Client: This site gives an antibody little to grip. Its loops and strands are rich in alanine, glycine and threonine, so side chains are small, backbone is exposed, and charges of both signs sit close by. Which side chains suit such a surface? The target is a fimbrial protein from Gammaproteobacteria, possibly one domain of it.
Target sequence: ALEGTEFARAQLSEAMTLASGLKTKVSDIFSQDGSCPANTAATAGIEKDTDINGKYVAKVTTGGTAAASGGCTIVATMKASDVATPLRGKTLTLTLGNADKGSYTWACTSNADNKYLPKTCQTATTTTP
Starting antibody, heavy and light variable domains: VH: EVQLVESGGGLIQPGGSLRLSCAASGLTLSDYAMHWVRQAPGKGLEWVSVLGLKGKTNYADSVKGRFTISRNNSKNTLYLQMNSLRAEDTAIYYCARALEYGGFSWGQGTLVTVSS VL: DIQMTQSPSSVSASVGDRVTITCRASQGIGIALAWYQQKPGKAPQLLIYAADTLESGVPPRFSGSGSGTDFTLTITSLQPEDFASYYCQQQINDTTATFGGGTKVEIK

Co-folded model of the target and the binder:
Amino acid sequence: ALEGTEFARAQLSEAMTLASGLKTKVSDIFSQDGSCPANTAATAGIEKDTDINGKYVAKVTTGGTAAASGGCTIVATMKASDVATPLRGKTLTLTLGNADKGSYTWACTSNADNKYLPKTCQTATTTTP
Amino acid sequence: EVQLVESGGGLIQPGGSLRLSCAASGLTLSDYAMHWVRQAPGKGLEWVSVLGLKGKTNYADSVKGRFTISRNNSKNTLYLQMNSLRAEDTAIYYCARALEYGGFSWGQGTLVTVSS
Amino acid sequence: DIQMTQSPSSVSASVGDRVTITCRASQGIGIALAWYQQKPGKAPQLLIYAADTLESGVPPRFSGSGSGTDFTLTITSLQPEDFASYYCQQQINDTTATFGGGTKVEIK
Repeated sequence: ALEGTEFARAQLSEAMTLASGLKTKVSDIFSQDGSCPANTAATAGIEKDTDINGKYVAKVTTGGTAAASGGCTIVATMKASDVATPLRGKTLTLTLGNADKGSYTWACTSNADNKYLPKTCQTATTTTP
Repeated sequence: EVQLVESGGGLIQPGGSLRLSCAASGLTLSDYAMHWVRQAPGKGLEWVSVLGLKGKTNYADSVKGRFTISRNNSKNTLYLQMNSLRAEDTAIYYCARALEYGGFSWGQGTLVTVSS
Repeated sequence: DIQMTQSPSSVSASVGDRVTITCRASQGIGIALAWYQQKPGKAPQLLIYAADTLESGVPPRFSGSGSGTDFTLTITSLQPEDFASYYCQQQINDTTATFGGGTKVEIK
């Protein structure tokens, strides 16, 4: 059987995939409107957050606070059950940045333990907000 | 270093008009969504209005049609034009900058009193 | 519109107590929740953003948690300077920014 860490990493990989699937739509809306779409109901070609789900992911919620530098978010929320215990209810967040410099970036953060996270989402040893 | 300073509050009779100003230093207002939030004496915080990056506006239902948010980029100043004032508009009015990582950064407020 | 229900409306506590304040959104807001502290006669000050991240300079006795609809602010060892009013705020997008009704933390 797979180790709990490898199983948890596979489950968070789904969260990254689902959240990443919304990057282009959110980027386009931000560039055109200067706003961050919120999909608490279906909006602007983005499904309602609870309709964007997977085997391990309960929902994917778009939102955030628009600034010239970005600020839009895409948050994948792990299910409360049927996922690895250390991931239950945890989130993976993509945040739009660098938008005022003409080269959009998406920074990944999470409240899950680093050992389960994709390397690009891991925090340094002494990170602060 | 970043400061938001509100001014233009005062005592006004019902039906009157006032224009509030929020002068910003240490930031460029047009880089942020800017808000007005008010607080009636002894009460909680009530959102009033937003001016977005590309000029889109929105208003609380209680002020829609009476209040207008705007800015002057060359003066780096946000405005709230308040018309047809009512007693329930009495409050401290705060200018707030929406931070891109979440939450607001606030000015010190300016008091508007609407009373006969 | 998204309504924010904050409880309790007030709490009477002693220095050193643990205080927990809750905030519920009428719809899911992800982690788009901020907490503010407001002392009498002063503007609100940001304590926590993105549900659980402390603003620079905020003491570690403050913590936030939650996602979706249910959120909590905890003060683990209340200090004299913590007697104030606390507000939650949702900011899922830039079209509205509604606040909870507030919680006054008073000396017992």

Consultant: Numbering runs sequentially along each chain. Everything here is computed, not measured: the complexes are predicted structures, and binding effects are read from how well their interfaces score. In the starting design, heavy Leu53 packs on target Phe30, Gly34, Ala66 and Ala67, while heavy Lys54 hydrogen-bonds to the backbone of Ser31. Heavy Asp31 pairs backbone to backbone with Ala68, and heavy Tyr32 and Glu100 pack on Ala67. On the light chain, Gln27 hydrogen-bonds to Thr40, Ile92 and Asn93 pack on Ala38, and the backbone of Ile92 bonds to that of Gly64. This design is the first current lead.

Client: Take heavy alanine 98 to glutamine, in CDR-H3, with light glycine 28 to methionine, in CDR-L1. What happens?

Consultant: Predicted affinity is lower, so the current lead stays. Beforehand, Ala98 only grazes target Thr65 and Gly28 only grazes Thr40. The mutant's placement is too uncertain to read new contacts. Both replacements are much larger, so crowding is a possible cause, but the two mutations are not separated.

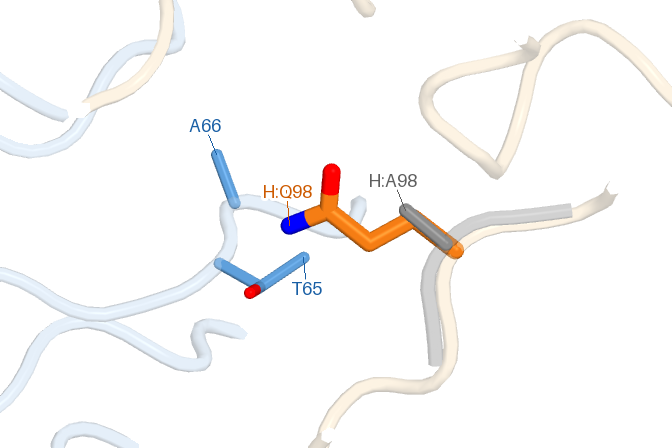
Heavy alanine 98 (gray) to glutamine (orange), modelled onto the earlier pose beside target Thr65 and Ala66 (blue). In every panel, a dashed line is a polar contact in that particular model; the discussion ignores those that don't recur across predictions.

Client: Next, two light-chain mutations: glutamine 27 to tyrosine in CDR-L1 and isoleucine 92 to leucine in CDR-L3.

Consultant: Together they are predicted to be advantageous, and this mutant becomes the current lead. Gln27 has one hydrogen bond, to target Thr40. Tyr27 bonds to the backbone of Thr40 and to Asp49, and packs on Thr40 and Lys48. Leu92 gives up the firm packing on Ala38 and the backbone bond to Gly64, keeping only light touches nearby. Tyrosine's mix of ring and hydroxyl probably suits this polar patch, though the pair shares the credit.

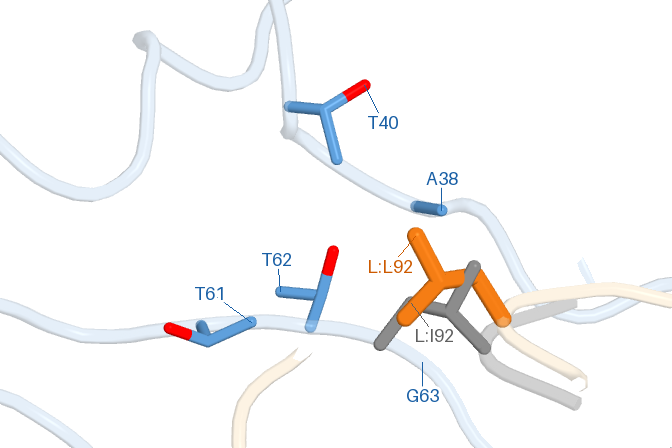
Light isoleucine 92 to leucine, near target Ala38, Thr40, Thr61, Thr62 and Gly63.

Client: What if heavy aspartate 31, in CDR-H1, becomes alanine, while light tyrosine 27 becomes leucine and light glycine 28 becomes valine?

Consultant: This mutant is predicted to be strongly damaging, and the current lead is unchanged. Asp31 pairs with Ala68 through its backbone and packs on it; Tyr27 holds Thr40, Lys48 and Asp49; Gly28 merely brushes Thr40. None of the replacements has a dependable predicted position. Leucine cannot make tyrosine's side-chain hydrogen bonds, which may contribute, but three mutations are mixed here.

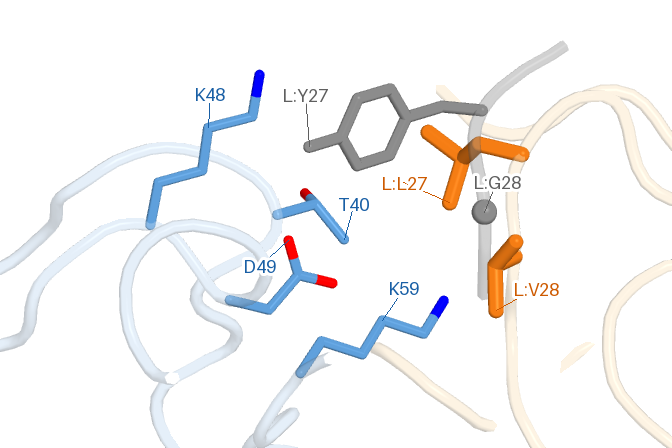
Light tyrosine 27 to leucine and glycine 28 to valine, facing target Thr40, Lys48, Asp49 and Lys59.

Client: Now heavy leucine 53 to arginine in CDR-H2, heavy alanine 98 to lysine, and light asparagine 93 to valine in CDR-L3.

Consultant: Predicted affinity falls sharply; the current lead stands. Leu53 packs on target Phe30, Ala66 and Ala67, Asn93 packs on Ala38, and Ala98 has only a marginal contact with Thr65. The model does not settle where the new side chains go. Arginine puts a positive charge against a largely nonpolar patch, a plausible part of the loss, though no mutation is isolated.

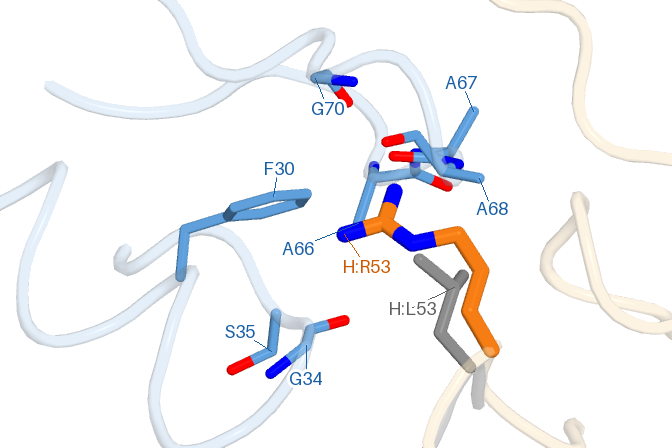
Heavy leucine 53 to arginine, modelled onto the earlier pose near target Phe30, Gly34, Ala66, Ala67 and Ala68.

Client: Consider three light-chain mutations: tyrosine 27 to glutamine, asparagine 93 to aspartate, and aspartate 94 to serine, the last two in CDR-L3.

Consultant: The combination is expected to reduce affinity by a large margin, so it is not carried forward. In the current lead, Tyr27 contacts Thr40, Lys48 and Asp49, Asn93 packs on Ala38, and Asp94 packs on Ser35. The mutant's own contacts cannot be read reliably. Glutamine can hydrogen-bond but lacks the aromatic ring, which may matter at position 27; the other two changes remain possible causes.

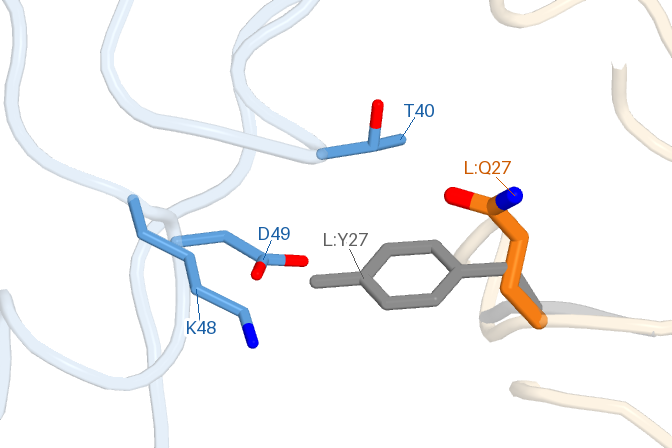
Light tyrosine 27 to glutamine, modelled onto the earlier pose near target Thr40, Lys48 and Asp49.

Client: And heavy aspartate 31 to isoleucine with heavy leucine 99 to asparagine, in CDR-H3?

Consultant: That mutant is predicted to destabilize the complex severely, and the current lead remains. Asp31 bonds to Ala68 backbone to backbone and packs on it, whereas Leu99 hardly meets Thr65. The prediction offers no reliable new arrangement. Any residue has a backbone, so the recorded contacts do not explain the size of the loss.

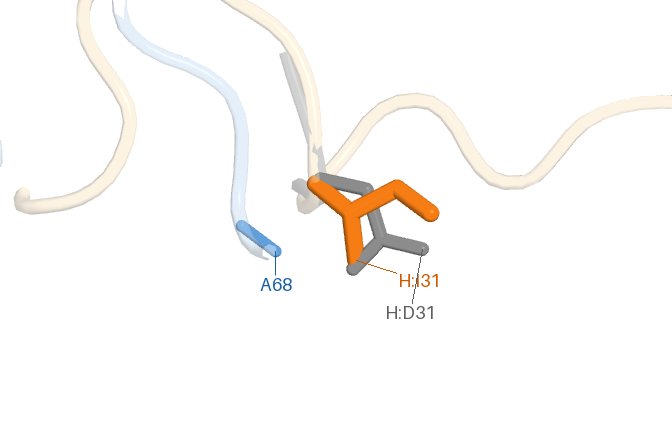
Heavy aspartate 31 to isoleucine, beside target Ala68.

Client: Try heavy aspartate 31 to leucine, alongside heavy lysine 56 to arginine in CDR-H2.

Consultant: Predicted affinity falls, and the current lead holds its place. Position 31 starts with the same pairing to Ala68, while Lys56 comes only marginally near target Asp33. The new contacts are again uncertain. Arginine keeps the positive charge at 56, so the lost polarity at 31 is the more obvious suspect, though not a proven one.

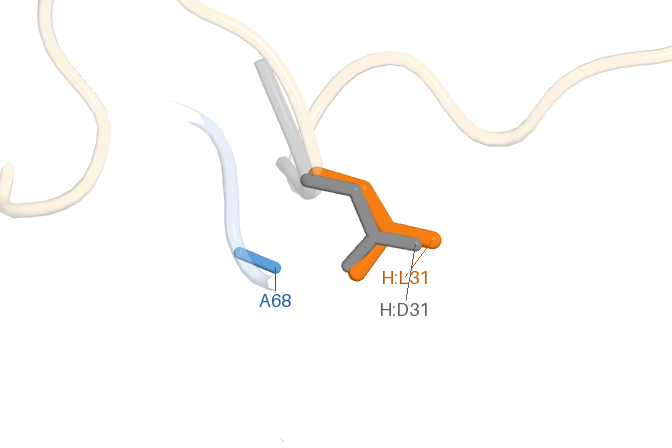
Heavy aspartate 31 to leucine, beside target Ala68.

Client: How about heavy aspartate 31 to asparagine, heavy leucine 53 to phenylalanine, and light aspartate 94 to serine?

Consultant: This trio is expected to enhance affinity and becomes the current lead. Asn31 keeps both the backbone pairing and the packing with Ala68. Phe53 still packs on Phe30, Ala66 and Ala67, and now reaches Gly34 and Ala68 too. Ser94 exchanges packing on Ser35 for a side-chain hydrogen bond to the backbone of Gly64. The larger aromatic face at 53 may help cover these small residues, but the gain belongs to all three mutations.

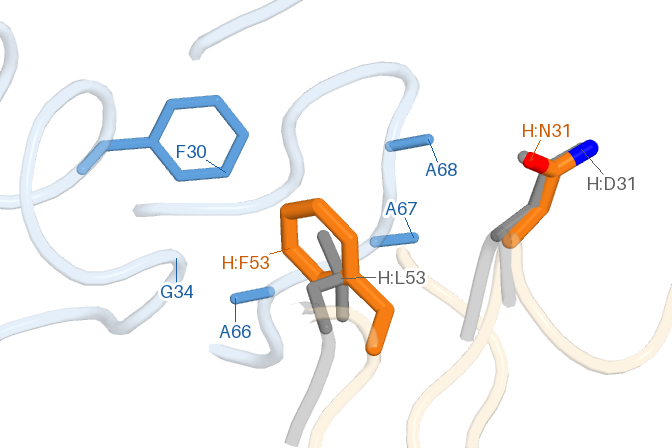
Heavy leucine 53 to phenylalanine and aspartate 31 to asparagine, near target Phe30, Gly34, Ala66, Ala67 and Ala68.

Client: From there, heavy phenylalanine 53 to leucine, light glutamine 91 to glycine, and light serine 94 to aspartate, both light changes in CDR-L3?

Consultant: Predicted affinity is far lower, leaving the current lead in place. Phe53 covers Phe30, Gly34 and Ala66 to Ala68; Ser94 bonds to the backbone of Gly64; Gln91 has only slight contact with Gly64 and Thr65. Nothing dependable can be said about the replacements' contacts, and those lost do not show which mutation is responsible.

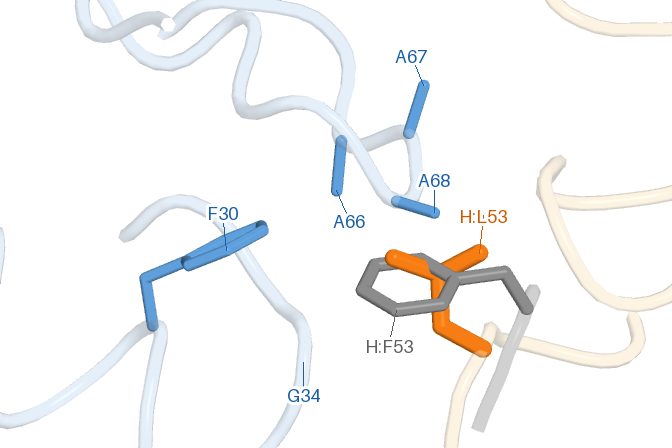
Heavy phenylalanine 53 to leucine, tested with two light-chain changes, near target Phe30, Gly34, Ala66, Ala67 and Ala68.

Client: Take heavy phenylalanine 53 to leucine again, this time with light tyrosine 27 to glutamine.

Consultant: The pair is predicted to be highly damaging; the current lead is retained. At stake are Phe53's packing across Phe30, Gly34 and the alanines, and Tyr27's hold on Thr40, Lys48 and Asp49. The mutant's binding arrangement is unresolved. Losing two aromatic rings at once may weaken the packing, but this mutant cannot divide the blame.

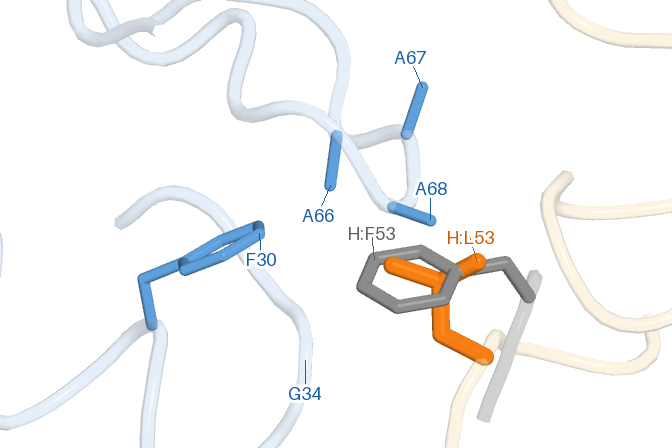
Heavy phenylalanine 53 to leucine, tested with a change at light 27, near target Phe30, Gly34, Ala66, Ala67 and Ala68.

Client: Consider three heavy-chain mutations: alanine 33 to proline in CDR-H1, phenylalanine 53 to tryptophan, and alanine 98 to valine.

Consultant: Predicted affinity is lower, so the current lead survives. Yet the contacts look fuller. Trp53 keeps all of phenylalanine's packing and adds a hydrogen bond to the backbone of Gly34; Pro33 packs on Ala66 and Ala67, where alanine barely reached Ala66; Val98 packs on Thr65. Heavy Tyr32 loses its packing on Ala67. The contacts alone do not account for the decline.

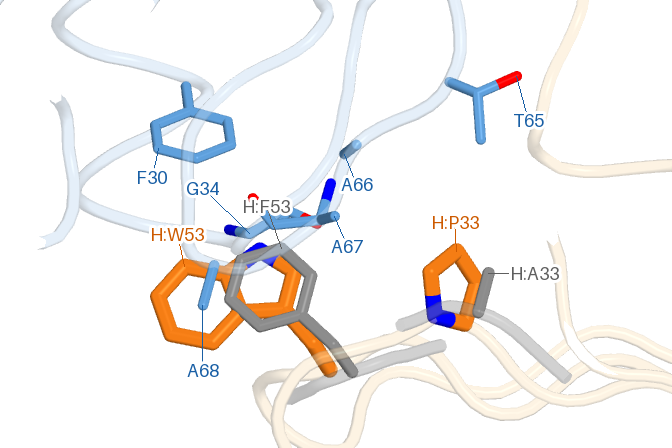
Heavy phenylalanine 53 to tryptophan and alanine 33 to proline, near target Phe30, Gly34, Thr65, Ala66, Ala67 and Ala68.

Client: What about heavy leucine 99 to methionine, light tyrosine 27 to glycine, and light leucine 92 to phenylalanine?

Consultant: A steep drop in predicted affinity follows, and the current lead stays. Tyr27 has its hydrogen bonds and packing around Thr40, Lys48 and Asp49, Leu92 packs on Thr61, and Leu99 scarcely contacts Thr65. The new contacts are not resolved. Glycine has no side chain to replace tyrosine's interactions, a likely contributor among three changes.

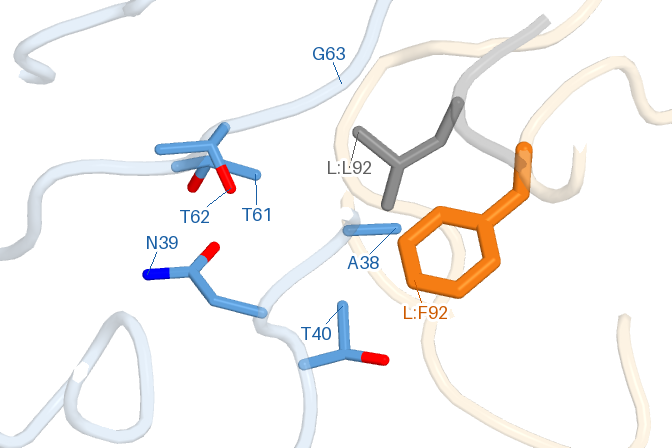
Light leucine 92 to phenylalanine, near target Ala38, Thr40, Thr61, Thr62 and Gly63.

Client: Now heavy phenylalanine 53 to leucine, light tyrosine 27 to glutamine, and light asparagine 93 to aspartate.

Consultant: These are predicted to destabilize the complex markedly, and the current lead is kept. The pair at 53 and 27 is already strongly damaging without the change at 93, so aspartate does not rescue it; its own effect stays hidden. Asn93 packs on Ala38 in the current lead, but the mutant's contacts are not dependable.

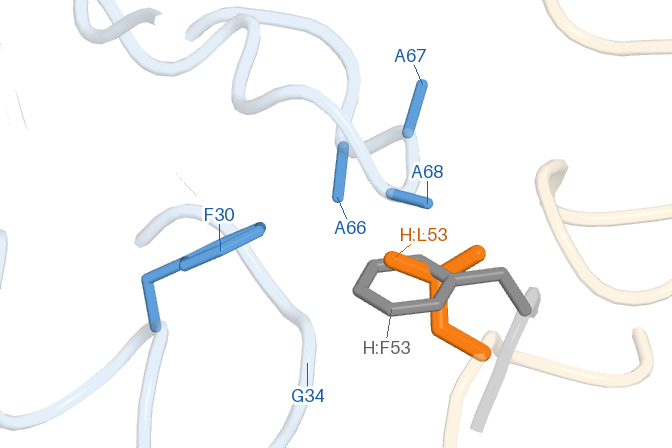
Heavy phenylalanine 53 to leucine, tested with changes at light 27 and 93, near target Phe30, Gly34, Ala66, Ala67 and Ala68.

Client: Next come light glycine 28 to serine and light glycine 30 to isoleucine, both in CDR-L1.

Consultant: Predicted affinity rises strongly, and this mutant becomes the current lead. Gly28 only skims Asp49 and Lys59; Ser28 hydrogen-bonds to Lys59. Gly30 has no lasting contact, while Ile30 packs on Thr61 and Val75. Tyr27 loses its bond to the backbone of Thr40, evidently an affordable cost. A small polar group near lysine and a nonpolar one near valine are sensible matches, though the two are not tested apart.

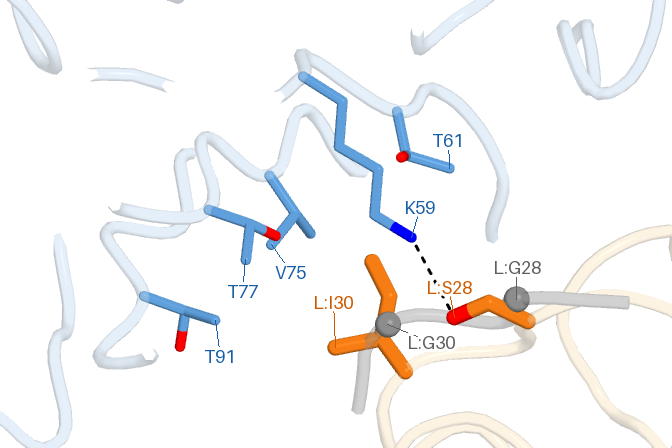
Light glycine 30 to isoleucine and glycine 28 to serine, near target Lys59, Thr61, Val75, Thr77 and Thr91.

Client: With that light chain, what do heavy glycine 52 to asparagine, in CDR-H2, and heavy phenylalanine 53 to leucine do?

Consultant: The pair is predicted to be tolerated, with affinity essentially unchanged, so the current lead stays. Gly52 has no steady contact, whereas Asn52 hydrogen-bonds to the backbone of Asp33 and Gly34. Leu53 still packs on Ala66, Ala67 and Ala68 but leaves Phe30 and Gly34. The new polar contacts may offset the lost packing.

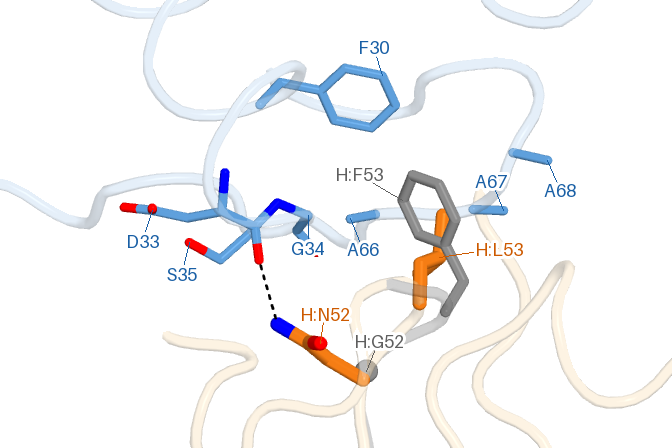
Heavy phenylalanine 53 to leucine and glycine 52 to asparagine, near target Phe30, Asp33, Gly34, Ala66, Ala67 and Ala68.

Client: And heavy alanine 33 to valine with heavy phenylalanine 53 to leucine?

Consultant: Predicted affinity is about level, and the current lead is not replaced. Val33 packs on Ala66, which alanine barely meets. Leu53 keeps Phe30, Gly34, Ala66 and Ala67 but drops Ala68. Heavy Tyr32 also loses its packing on Ala67, and light Ser94 its packing on Thr65. Valine's added nonpolar bulk may compensate for these losses.

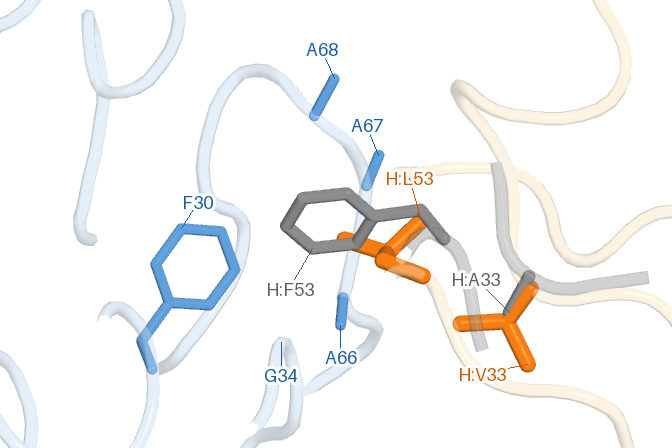
Heavy phenylalanine 53 to leucine and alanine 33 to valine, near target Phe30, Gly34, Ala66, Ala67 and Ala68.

Client: Which design is best overall, then?

Consultant: The mutant that adds light Ser28 and Ile30. It also carries heavy Asn31 and Phe53 and light Tyr27, Leu92 and Ser94. Its predicted affinity is far higher than the starting design's, and its modelled interface is confident. Heavy Lys56, unchanged from the start, now forms a salt bridge with target Asp33.
Best design, heavy and light variable domains: VH: EVQLVESGGGLIQPGGSLRLSCAASGLTLSNYAMHWVRQAPGKGLEWVSVLGFKGKTNYADSVKGRFTISRNNSKNTLYLQMNSLRAEDTAIYYCARALEYGGFSWGQGTLVTVSS VL: DIQMTQSPSSVSASVGDRVTITCRASYSIIIALAWYQQKPGKAPQLLIYAADTLESGVPPRFSGSGSGTDFTLTITSLQPEDFASYYCQQQLNSTTATFGGGTKVEIK

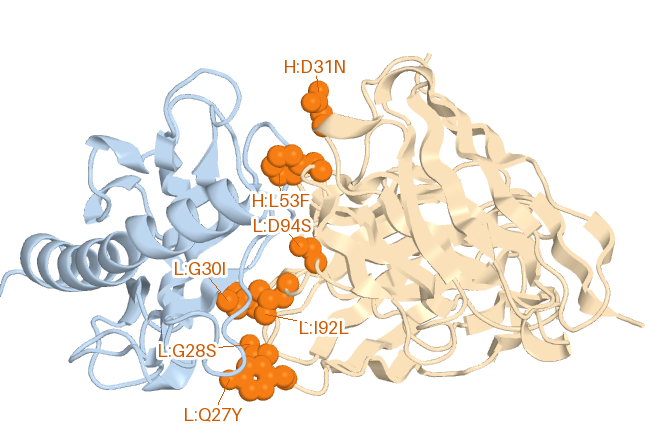
The whole final complex, with the target pale blue, the antibody pale orange, and side chains that differ from the start as orange spheres.

Client: What does this target want from a binder?

Consultant: The predictions favor an interface shared by both chains. At light 27 they favor tyrosine, whose ring and hydroxyl engage Thr40, Lys48 and Asp49; every mutant replacing it with leucine, glutamine or glycine fares far worse, always alongside other changes. Beside it, a small polar serine at 28 and a nonpolar isoleucine at 30 work as a pair, meeting Lys59 and then Thr61 and Val75. Methionine or valine at 28 appears only in mutants that lose.

On the heavy chain, position 53 wants a nonpolar side chain over Phe30, Gly34 and the alanines. Phenylalanine is in the best design, but leucine holds level there when paired with asparagine 52 or valine 33, so the aromatic ring is not shown to be essential. Arginine and tryptophan at 53 occur only in losing combinations. Position 31 favors a polar residue, aspartate or asparagine, next to Ala68; alanine, isoleucine and leucine all accompany losses. Lysines at 54 and 56 suit the area around Ser31 and Asp33, although 54 is never varied and 56 only once, in a mixed mutant.

In CDR-L3, serine 94 can reach the backbone of Gly64, leucine 92 packs on Thr61, and asparagine 93 sits on Ala38; none of these preferences is isolated. Enlarging heavy alanine 98 is best avoided, since glutamine, lysine and valine each belong to a worse mutant. More contacts do not guarantee a better prediction, as the tryptophan mutant shows. The safest course is to keep the light 27, 28 and 30 cluster intact and test further mutations singly.